Researcher: How does an antibody grip a site where a proline and a tyrosine lie among polar loops and charged side chains? That is the problem posed by this glutaredoxin domain-containing protein from Puccinia.

The target sequence is: MSQDLAQKIEEIITKSAVVVFSKSHCPYCVKAVKTLKEIGREPVVVELDLVDEGEAQHEYIKKKTGQRTVPAIFIKTKFVGGNSELQALHADKQLEKMFE

The starting antibody Fv is: VH: QVQLVQSGAEVKKPGSSVKVSCKASGYTFTDYFMHWVRQAPGQGLEWIGVISLKFDLTAYNQKFKGRATITADKSTSTAYMELSSLRSEDTAVYYCARVKFDEEDSHWKDTVWGQGTLVTVSS VL: QIQLTQSPSSLSASVGDRVTITCSASSSVSYIYWYQQKPGKAPKAWIYKTSNLESGVPSRFSGSGSGTDYTLTISSLQPEDFATYYCQQGYGGQMTFGGGTKVEIK

The predicted pose of the binder on its target:
Amino acid sequence: MSQDLAQKIEEIITKSAVVVFSKSHCPYCVKAVKTLKEIGREPVVVELDLVDEGEAQHEYIKKKTGQRTVPAIFIKTKFVGGNSELQALHADKQLEKMFE
Amino acid sequence: QVQLVQSGAEVKKPGSSVKVSCKASGYTFTDYFMHWVRQAPGQGLEWIGVISLKFDLTAYNQKFKGRATITADKSTSTAYMELSSLRSEDTAVYYCARVKFDEEDSHWKDTVWGQGTLVTVSS
Amino acid sequence: QIQLTQSPSSLSASVGDRVTITCSASSSVSYIYWYQQKPGKAPKAWIYKTSNLESGVPSRFSGSGSGTDYTLTISSLQPEDFATYYCQQGYGGQMTFGGGTKVEIK
Repeated sequence: MSQDLAQKIEEIITKSAVVVFSKSHCPYCVKAVKTLKEIGREPVVVELDLVDEGEAQHEYIKKKTGQRTVPAIFIKTKFVGGNSELQALHADKQLEKMFE
Repeated sequence: QVQLVQSGAEVKKPGSSVKVSCKASGYTFTDYFMHWVRQAPGQGLEWIGVISLKFDLTAYNQKFKGRATITADKSTSTAYMELSSLRSEDTAVYYCARVKFDEEDSHWKDTVWGQGTLVTVSS
Repeated sequence: QIQLTQSPSSLSASVGDRVTITCSASSSVSYIYWYQQKPGKAPKAWIYKTSNLESGVPSRFSGSGSGTDYTLTISSLQPEDFATYYCQQGYGGQMTFGGGTKVEIK
């Protein structure tokens, strides 16, 4: 695994208020992004199936988080999980607090 | 065995509505997306819209927004597509098609089409 | 909004000919799916994920491509291959079809 690749991923996570590691056809990813937009947050979306080295980036995310599927969602550098976890936070009115 | 059985052919007057049904069997209905696609005589395939109960998602081709309504009934494993304000150019074969998203491999699989329903709109 | 342009729209070919159909996307896509349709019948899934043959599809068919440019190839055309072929992308919130390529006997 490239040290350069890991550094690029960590920079995206730390520089973005919310980042969604995604695949372009994933319906869970579409729903997660829609929910974030509904609360006024525009996520940085990394389309792992469309970017160079996206498979290697996904492997890094799997190792970092223990989650094998997309979306993989980070808010304020914290791993939130996938769409199920995001929707649960939203339903409990806790999602906006993640940005504080 | 997986089956998508659509309702029978219909002849409609301009300005009326049609509701086509698609009864699914042989699989877990809520695990799949159900698309509606039509094909006018001698023409290509035209996407109308999609429903997924699992993802709480309904989406439409903008061309049909305001005229098409897609619904599903989990208890009967049946999807419906209703098209209102019919005109002659709505004459087509209407298909339902199911497909599943595979989370592990992040791709779509298991596409199955219904037999099609001819809707003829004429005065 | 991704658009798919198939080329050619129709072709006439002889049994035994090599036939190539192209599908160009207006922006990069991950996978293209191919369908075969015979007159009066529903489309049949033919190639999934760009290059994988559906069960029962003869090995003379192949698919390839990446980014915006994809192809379906029939290495030696057979009488049963005369049909219309559609490329397609998307399933989650949209489904986009190419205009179709009709393959006719010469």

Modeller: All structures and outcomes here come from computation, with nothing measured experimentally. H: and L: mark the antibody's heavy and light chains, each numbered sequentially, and unprefixed residues belong to the target. Each trial is compared with the baseline, the best design so far.

Researcher: H:Phe101 in CDR-H3 rests against His25, Cys26 and Pro27. What does H:Phe101→Met do?

Modeller: It is predicted to diminish binding, so phenylalanine stays. No reliable arrangement of the complex emerges, but a flexible chain may cover this patch less well than a flat ring.

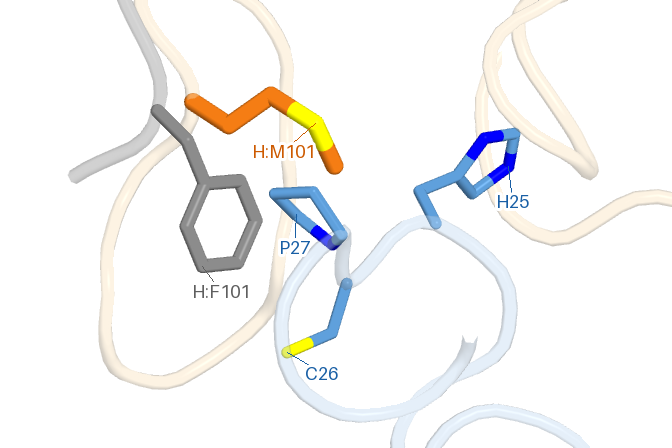
H:Phe101→Met is overlaid on the earlier design's pose, with the old side chain gray, the new one orange, and target residues His25, Cys26 and Pro27 blue. In every panel, a dashed line is a polar contact in that particular model; the text counts only contacts that most of the models share.

Researcher: H:Ser106, in the same loop, contacts Lys23. What about H:Ser106→Leu?

Modeller: Predicted binding diminishes, and the baseline stands. The variant cannot be placed with confidence; leucine is perhaps too bulky or greasy beside a charged lysine.

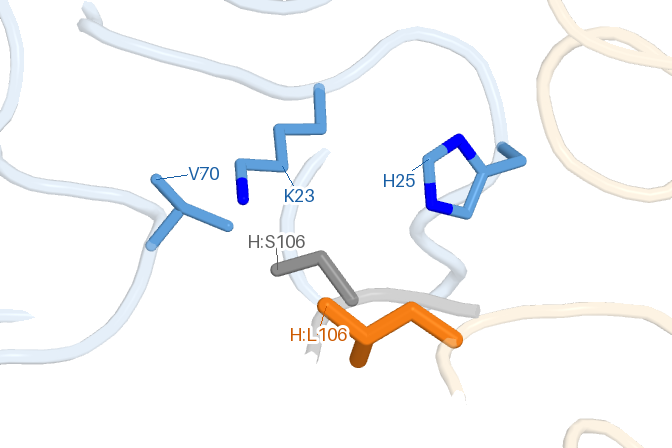
H:Ser106→Leu is shown with Lys23, His25 and Val70.

Researcher: In CDR-H2, H:Phe55 lies against Pro27 and Tyr28. How does H:Phe55→Ile fare?

Modeller: It is predicted to boost binding greatly and becomes the baseline. Isoleucine keeps both contacts, while H:Asp56 gains a salt bridge to Lys31 and L:Tyr91 reaches Leu50, though L:Ser30 loses its hydrogen bond to Ser24. The smaller hydrophobic side chain probably lets its neighbours settle closer to the target helix.

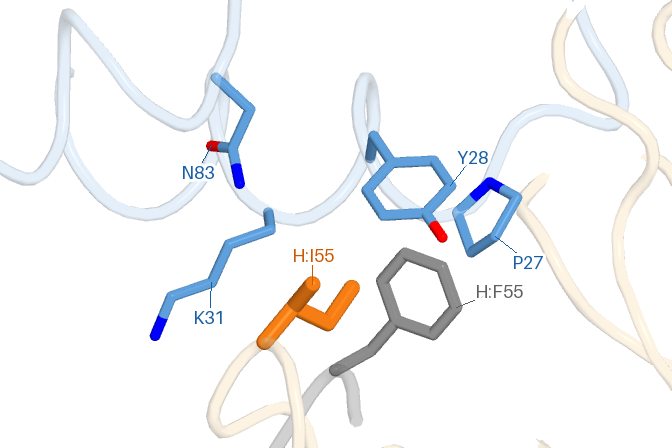
H:Phe55→Ile is shown with Pro27, Tyr28, Lys31 and Asn83.

Researcher: H:Glu104 in CDR-H3 forms a salt bridge with Arg68. What follows from H:Glu104→Asp?

Modeller: Predicted binding is essentially unchanged, so glutamate stays. The shorter acid still pairs with Arg68, suggesting some latitude in reach.

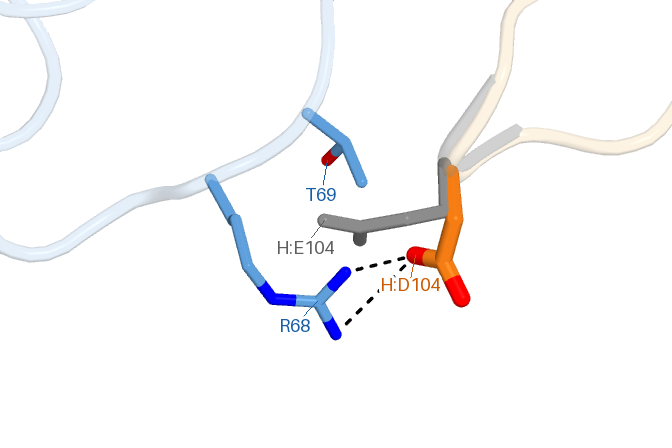
H:Glu104→Asp appears beside Arg68 and Thr69.

Researcher: And H:Thr58→Ser, where the CDR-H2 threonine makes a backbone hydrogen bond to Lys34?

Modeller: Binding is expected to remain about the same, and threonine is retained. Serine only grazes Lys34, while L:Ser30 gains a hydrogen bond to His25, which may compensate.

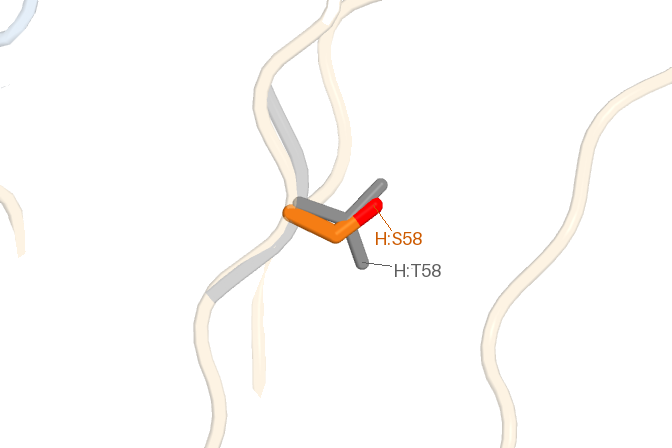
H:Thr58→Ser is shown with no target residue near enough to draw.

Researcher: L:Tyr91 in CDR-L3 leans on Ser24 and Leu50. What happens with L:Tyr91→Glu?

Modeller: The substitution is predicted to diminish binding and is set aside. Glutamate keeps the Ser24 contact but loses Leu50, plausibly because a carboxylate suits leucine less well than an aromatic ring does.

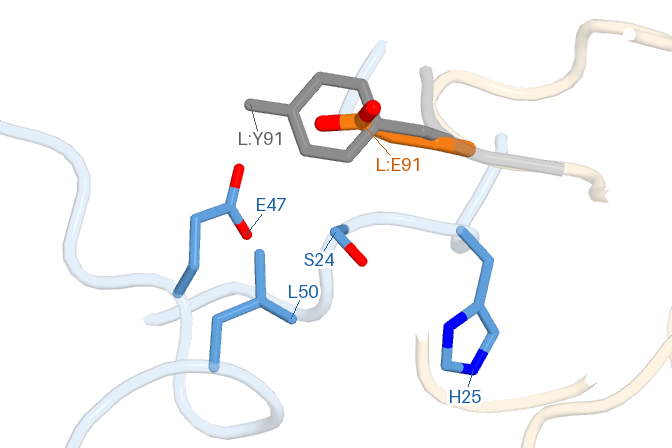
L:Tyr91→Glu is shown with Ser24, His25, Glu47 and Leu50.

Researcher: H:Ser52 in CDR-H2 has no consistent contact with the target. Does H:Ser52→Asp matter?

Modeller: Modelled binding diminishes, so serine stays. Aspartate brushes Tyr28, but H:Ile55 loses Pro27 and Tyr28, and H:Asp56 loses its backbone hydrogen bond to Lys31. The added charge or bulk may displace the loop.

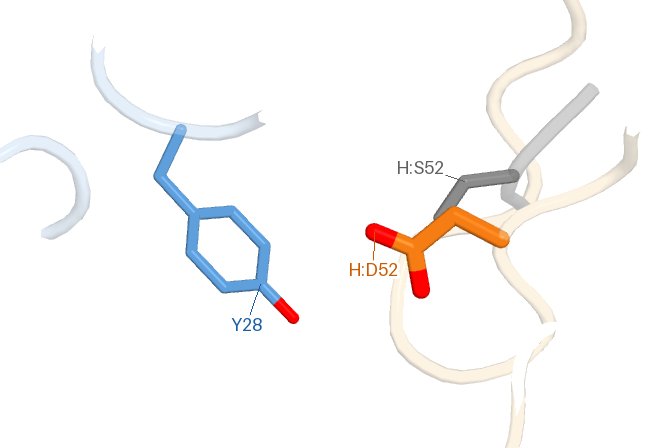
H:Ser52→Asp appears beside Tyr28.

Researcher: H:Trp108 in CDR-H3 hydrogen-bonds to the His25 backbone and sits against Pro27. What of H:Trp108→Ile?

Modeller: It is predicted to diminish binding sharply, and tryptophan remains. The new contacts are uncertain, but isoleucine has neither the indole's hydrogen-bond donor nor its broad face, and both probably matter.

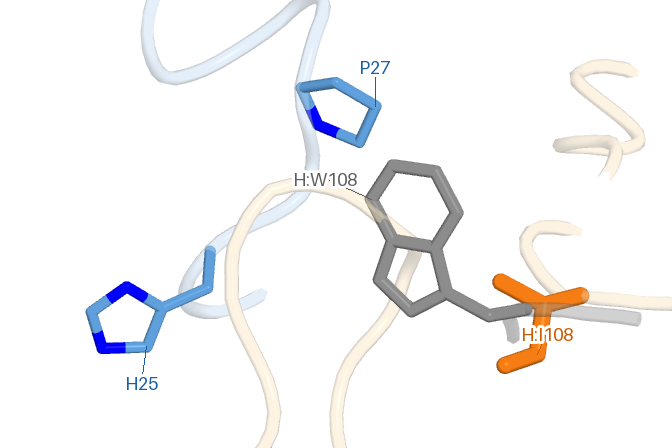
H:Trp108→Ile is shown with His25 and Pro27.

Researcher: In the current baseline, H:Phe101 touches His25, Cys26, Pro27 and Tyr28. What does H:Phe101→Tyr do?

Modeller: Tyrosine is predicted to boost binding and is carried forward. It keeps those contacts and adds a hydrogen bond to His25. Elsewhere, H:Ser106 gains a hydrogen bond to Lys23, and L:Tyr91 now touches and hydrogen-bonds to Glu47. The likely advantage is a hydroxyl that finds a polar partner while the ring preserves the packing.

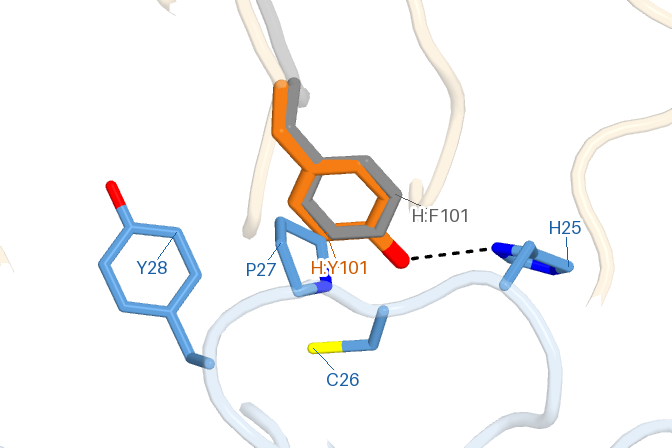
H:Phe101→Tyr is shown with His25, Cys26, Pro27 and Tyr28.

Researcher: L:Gly93 in CDR-L3 only skims Ser24, His25 and Val30. How does L:Gly93→Ala compare?

Modeller: Predicted binding gets a boost, making this the baseline. Alanine rests against Pro27, so its methyl group probably fills a small space beside the nonpolar ring.

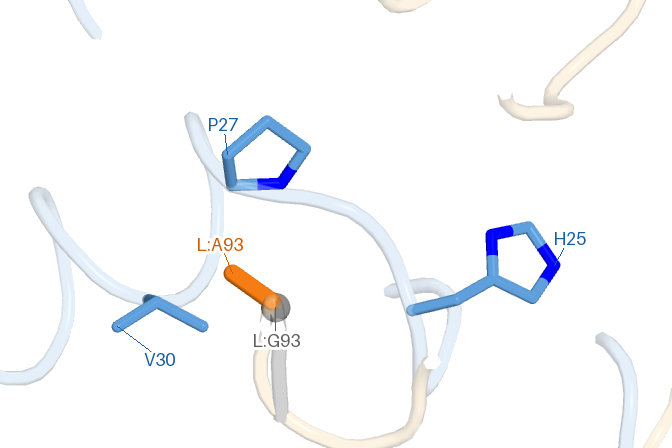
L:Gly93→Ala appears with His25, Pro27 and Val30.

Researcher: H:Trp108 still holds the His25 backbone and touches Pro27. What about H:Trp108→Pro?

Modeller: Binding is predicted to diminish greatly, and the baseline stands. Proline makes no lasting target contact. Although H:Ser106 reaches Cys26, H:Tyr101 loses Cys26 and His25, hydrogen bond included. Besides removing the indole, proline may reshape the loop.

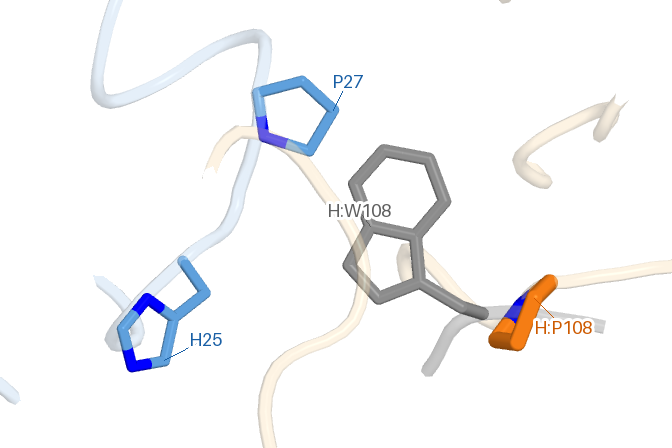
H:Trp108→Pro is shown with His25 and Pro27.

Researcher: H:Tyr101 spans His25 through Tyr28 and hydrogen-bonds to His25. What comes of H:Tyr101→Glu?

Modeller: Computed binding diminishes steeply, so tyrosine stays. There is no dependable model of the contacts, but glutamate, like methionine, lacks the ring this position seems to need.

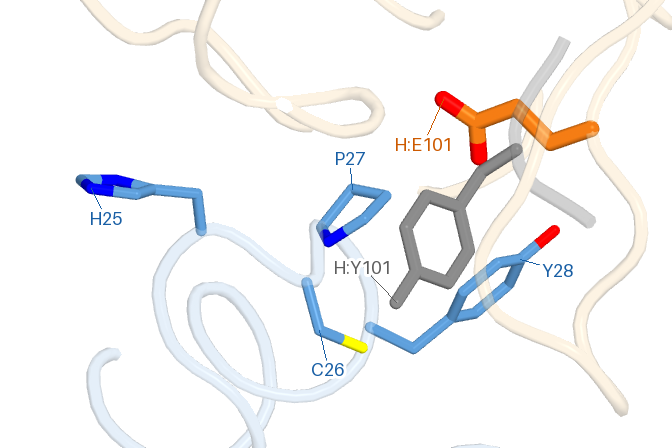
H:Tyr101→Glu appears with His25, Cys26, Pro27 and Tyr28.

Researcher: H:Asp56 in CDR-H2 meets Lys31 through a salt bridge and a backbone hydrogen bond. How does H:Asp56→Ile fare?

Modeller: It is predicted to diminish binding and is dropped. The backbone bond survives, but an uncharged side chain cannot form the salt bridge, which is the likely cost.

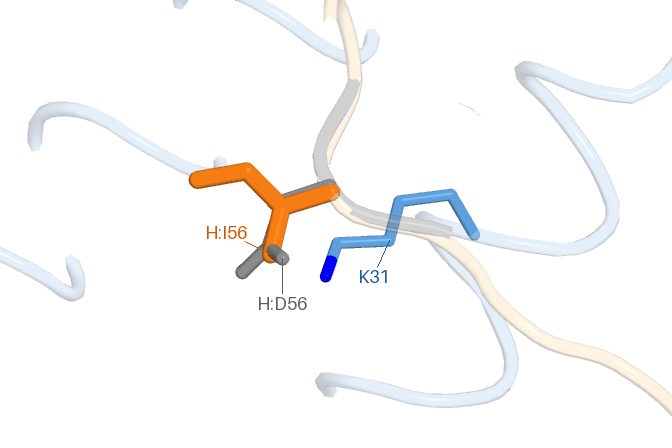
H:Asp56→Ile is shown beside Lys31.

Researcher: And H:Asp56→Tyr, starting from those same Lys31 contacts?

Modeller: This too is predicted to diminish binding, leaving aspartate in place. Only the backbone bond remains here, while L:Tyr91 loses its packing against Glu47 and L:Ala93 loses Pro27. Both replacements point to the value of a negative charge.

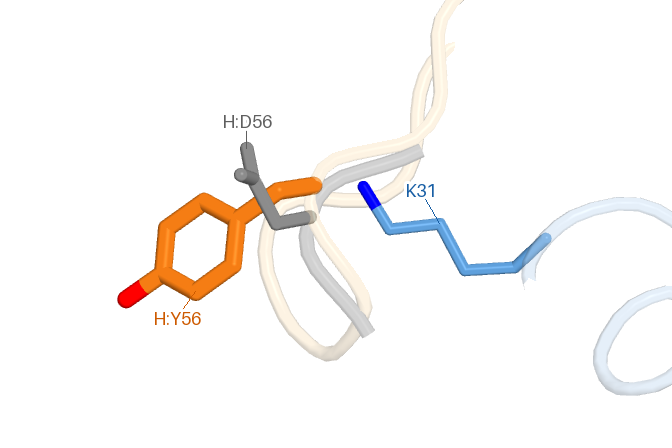
H:Asp56→Tyr is shown beside Lys31.

Researcher: H:Glu103 in CDR-H3 lies against Tyr28. What does H:Glu103→Tyr do?

Modeller: Predicted binding diminishes greatly, so glutamate stays. The variant has no trustworthy placement; a large ring might not fit here.

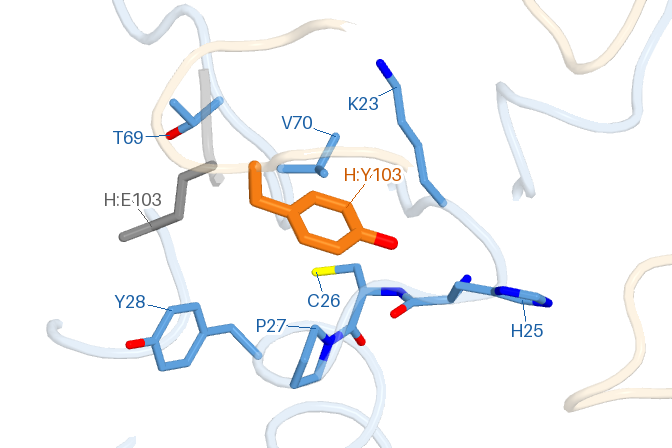
H:Glu103→Tyr appears with Lys23, His25, Cys26, Pro27, Tyr28, Thr69 and Val70.

Researcher: What about H:Glu103→Ile, at that same contact with Tyr28?

Modeller: Isoleucine is also predicted to diminish binding greatly and is not kept. Again the complex is uncertain. Size alone seems unlikely to explain both results, so glutamate's charge or flexibility may matter, though its contact with Tyr28 does not show why.

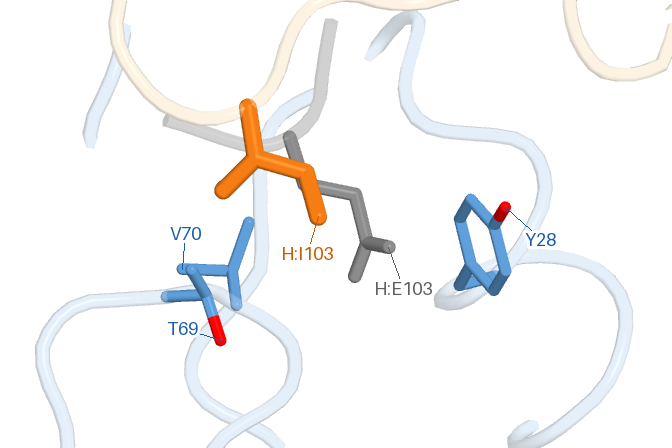
H:Glu103→Ile is overlaid on the earlier design's pose, with Tyr28, Thr69 and Val70.

Researcher: H:Leu57 in CDR-H2 lightly brushes Pro27 and Val30. What happens with H:Leu57→Val?

Modeller: Predicted binding holds about level, and leucine is retained. Valine grazes Lys31. H:Ile55 gains a backbone hydrogen bond to Lys31, H:Glu103 reaches Thr69, and L:Tyr31 hydrogen-bonds to His25. Meanwhile H:Asp56 loses its salt bridge, and L:Tyr91 loses its Ser24 contact and its hydrogen bond to Glu47. These shifts may roughly cancel.

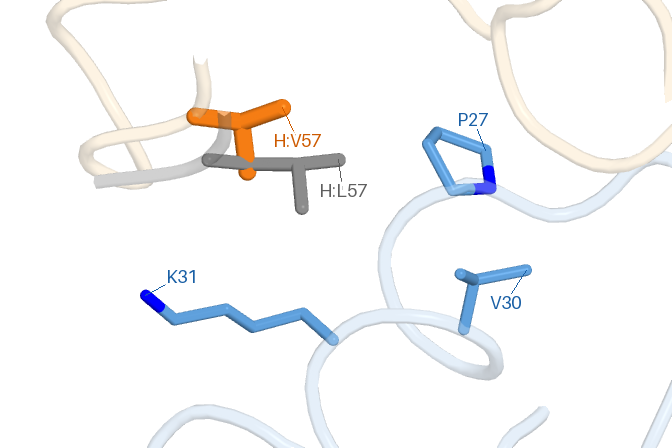
H:Leu57→Val is shown with Pro27, Val30 and Lys31.

Researcher: Which design ranks best overall?

Modeller: The one combining H:Phe55→Ile, H:Phe101→Tyr and L:Gly93→Ala. Together they are predicted to boost binding greatly over the start, with a confidently modelled interface.

Its sequence is: VH: QVQLVQSGAEVKKPGSSVKVSCKASGYTFTDYFMHWVRQAPGQGLEWIGVISLKIDLTAYNQKFKGRATITADKSTSTAYMELSSLRSEDTAVYYCARVKYDEEDSHWKDTVWGQGTLVTVSS VL: QIQLTQSPSSLSASVGDRVTITCSASSSVSYIYWYQQKPGKAPKAWIYKTSNLESGVPSRFSGSGSGTDYTLTISSLQPEDFATYYCQQGYGAQMTFGGGTKVEIK

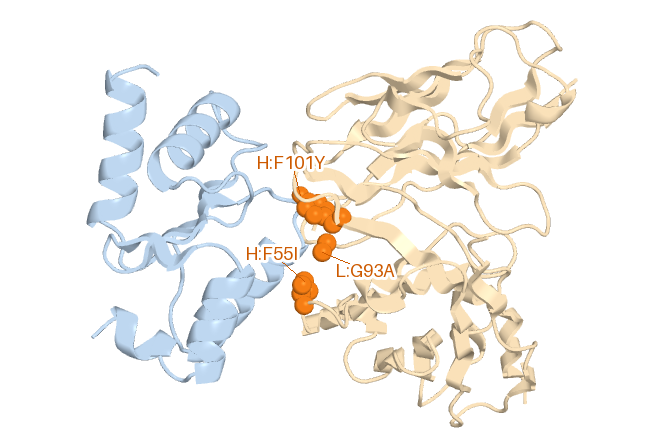
The final complex shows the target in pale blue and the antibody in pale orange, with side chains that differ from the start as orange spheres.

Researcher: So what does this target want from a binder?

Modeller: The predictions favor close packing around Pro27, supported by hydrogen bonds to His25. That means aromatic side chains able to hydrogen-bond, H:Tyr101 and H:Trp108, alongside compact nonpolar ones, H:Ile55 and L:Ala93. H:Phe33 also meets Pro27, though no trial tests it.

Around that centre, they favor an acid at H:Asp56 facing Lys31, glutamate at H:Glu103 beside Tyr28, the small polar H:Ser106 by Lys23, and the ring of L:Tyr91 near Ser24 and Glu47. Either acid serves opposite Arg68, and the conservative substitutions at H:Leu57 and H:Thr58 make little difference. The predictions argue against removing the central rings, putting hydrophobic side chains in place of H:Asp56, H:Glu103 or H:Ser106, and introducing acids at H:Ser52 or L:Tyr91.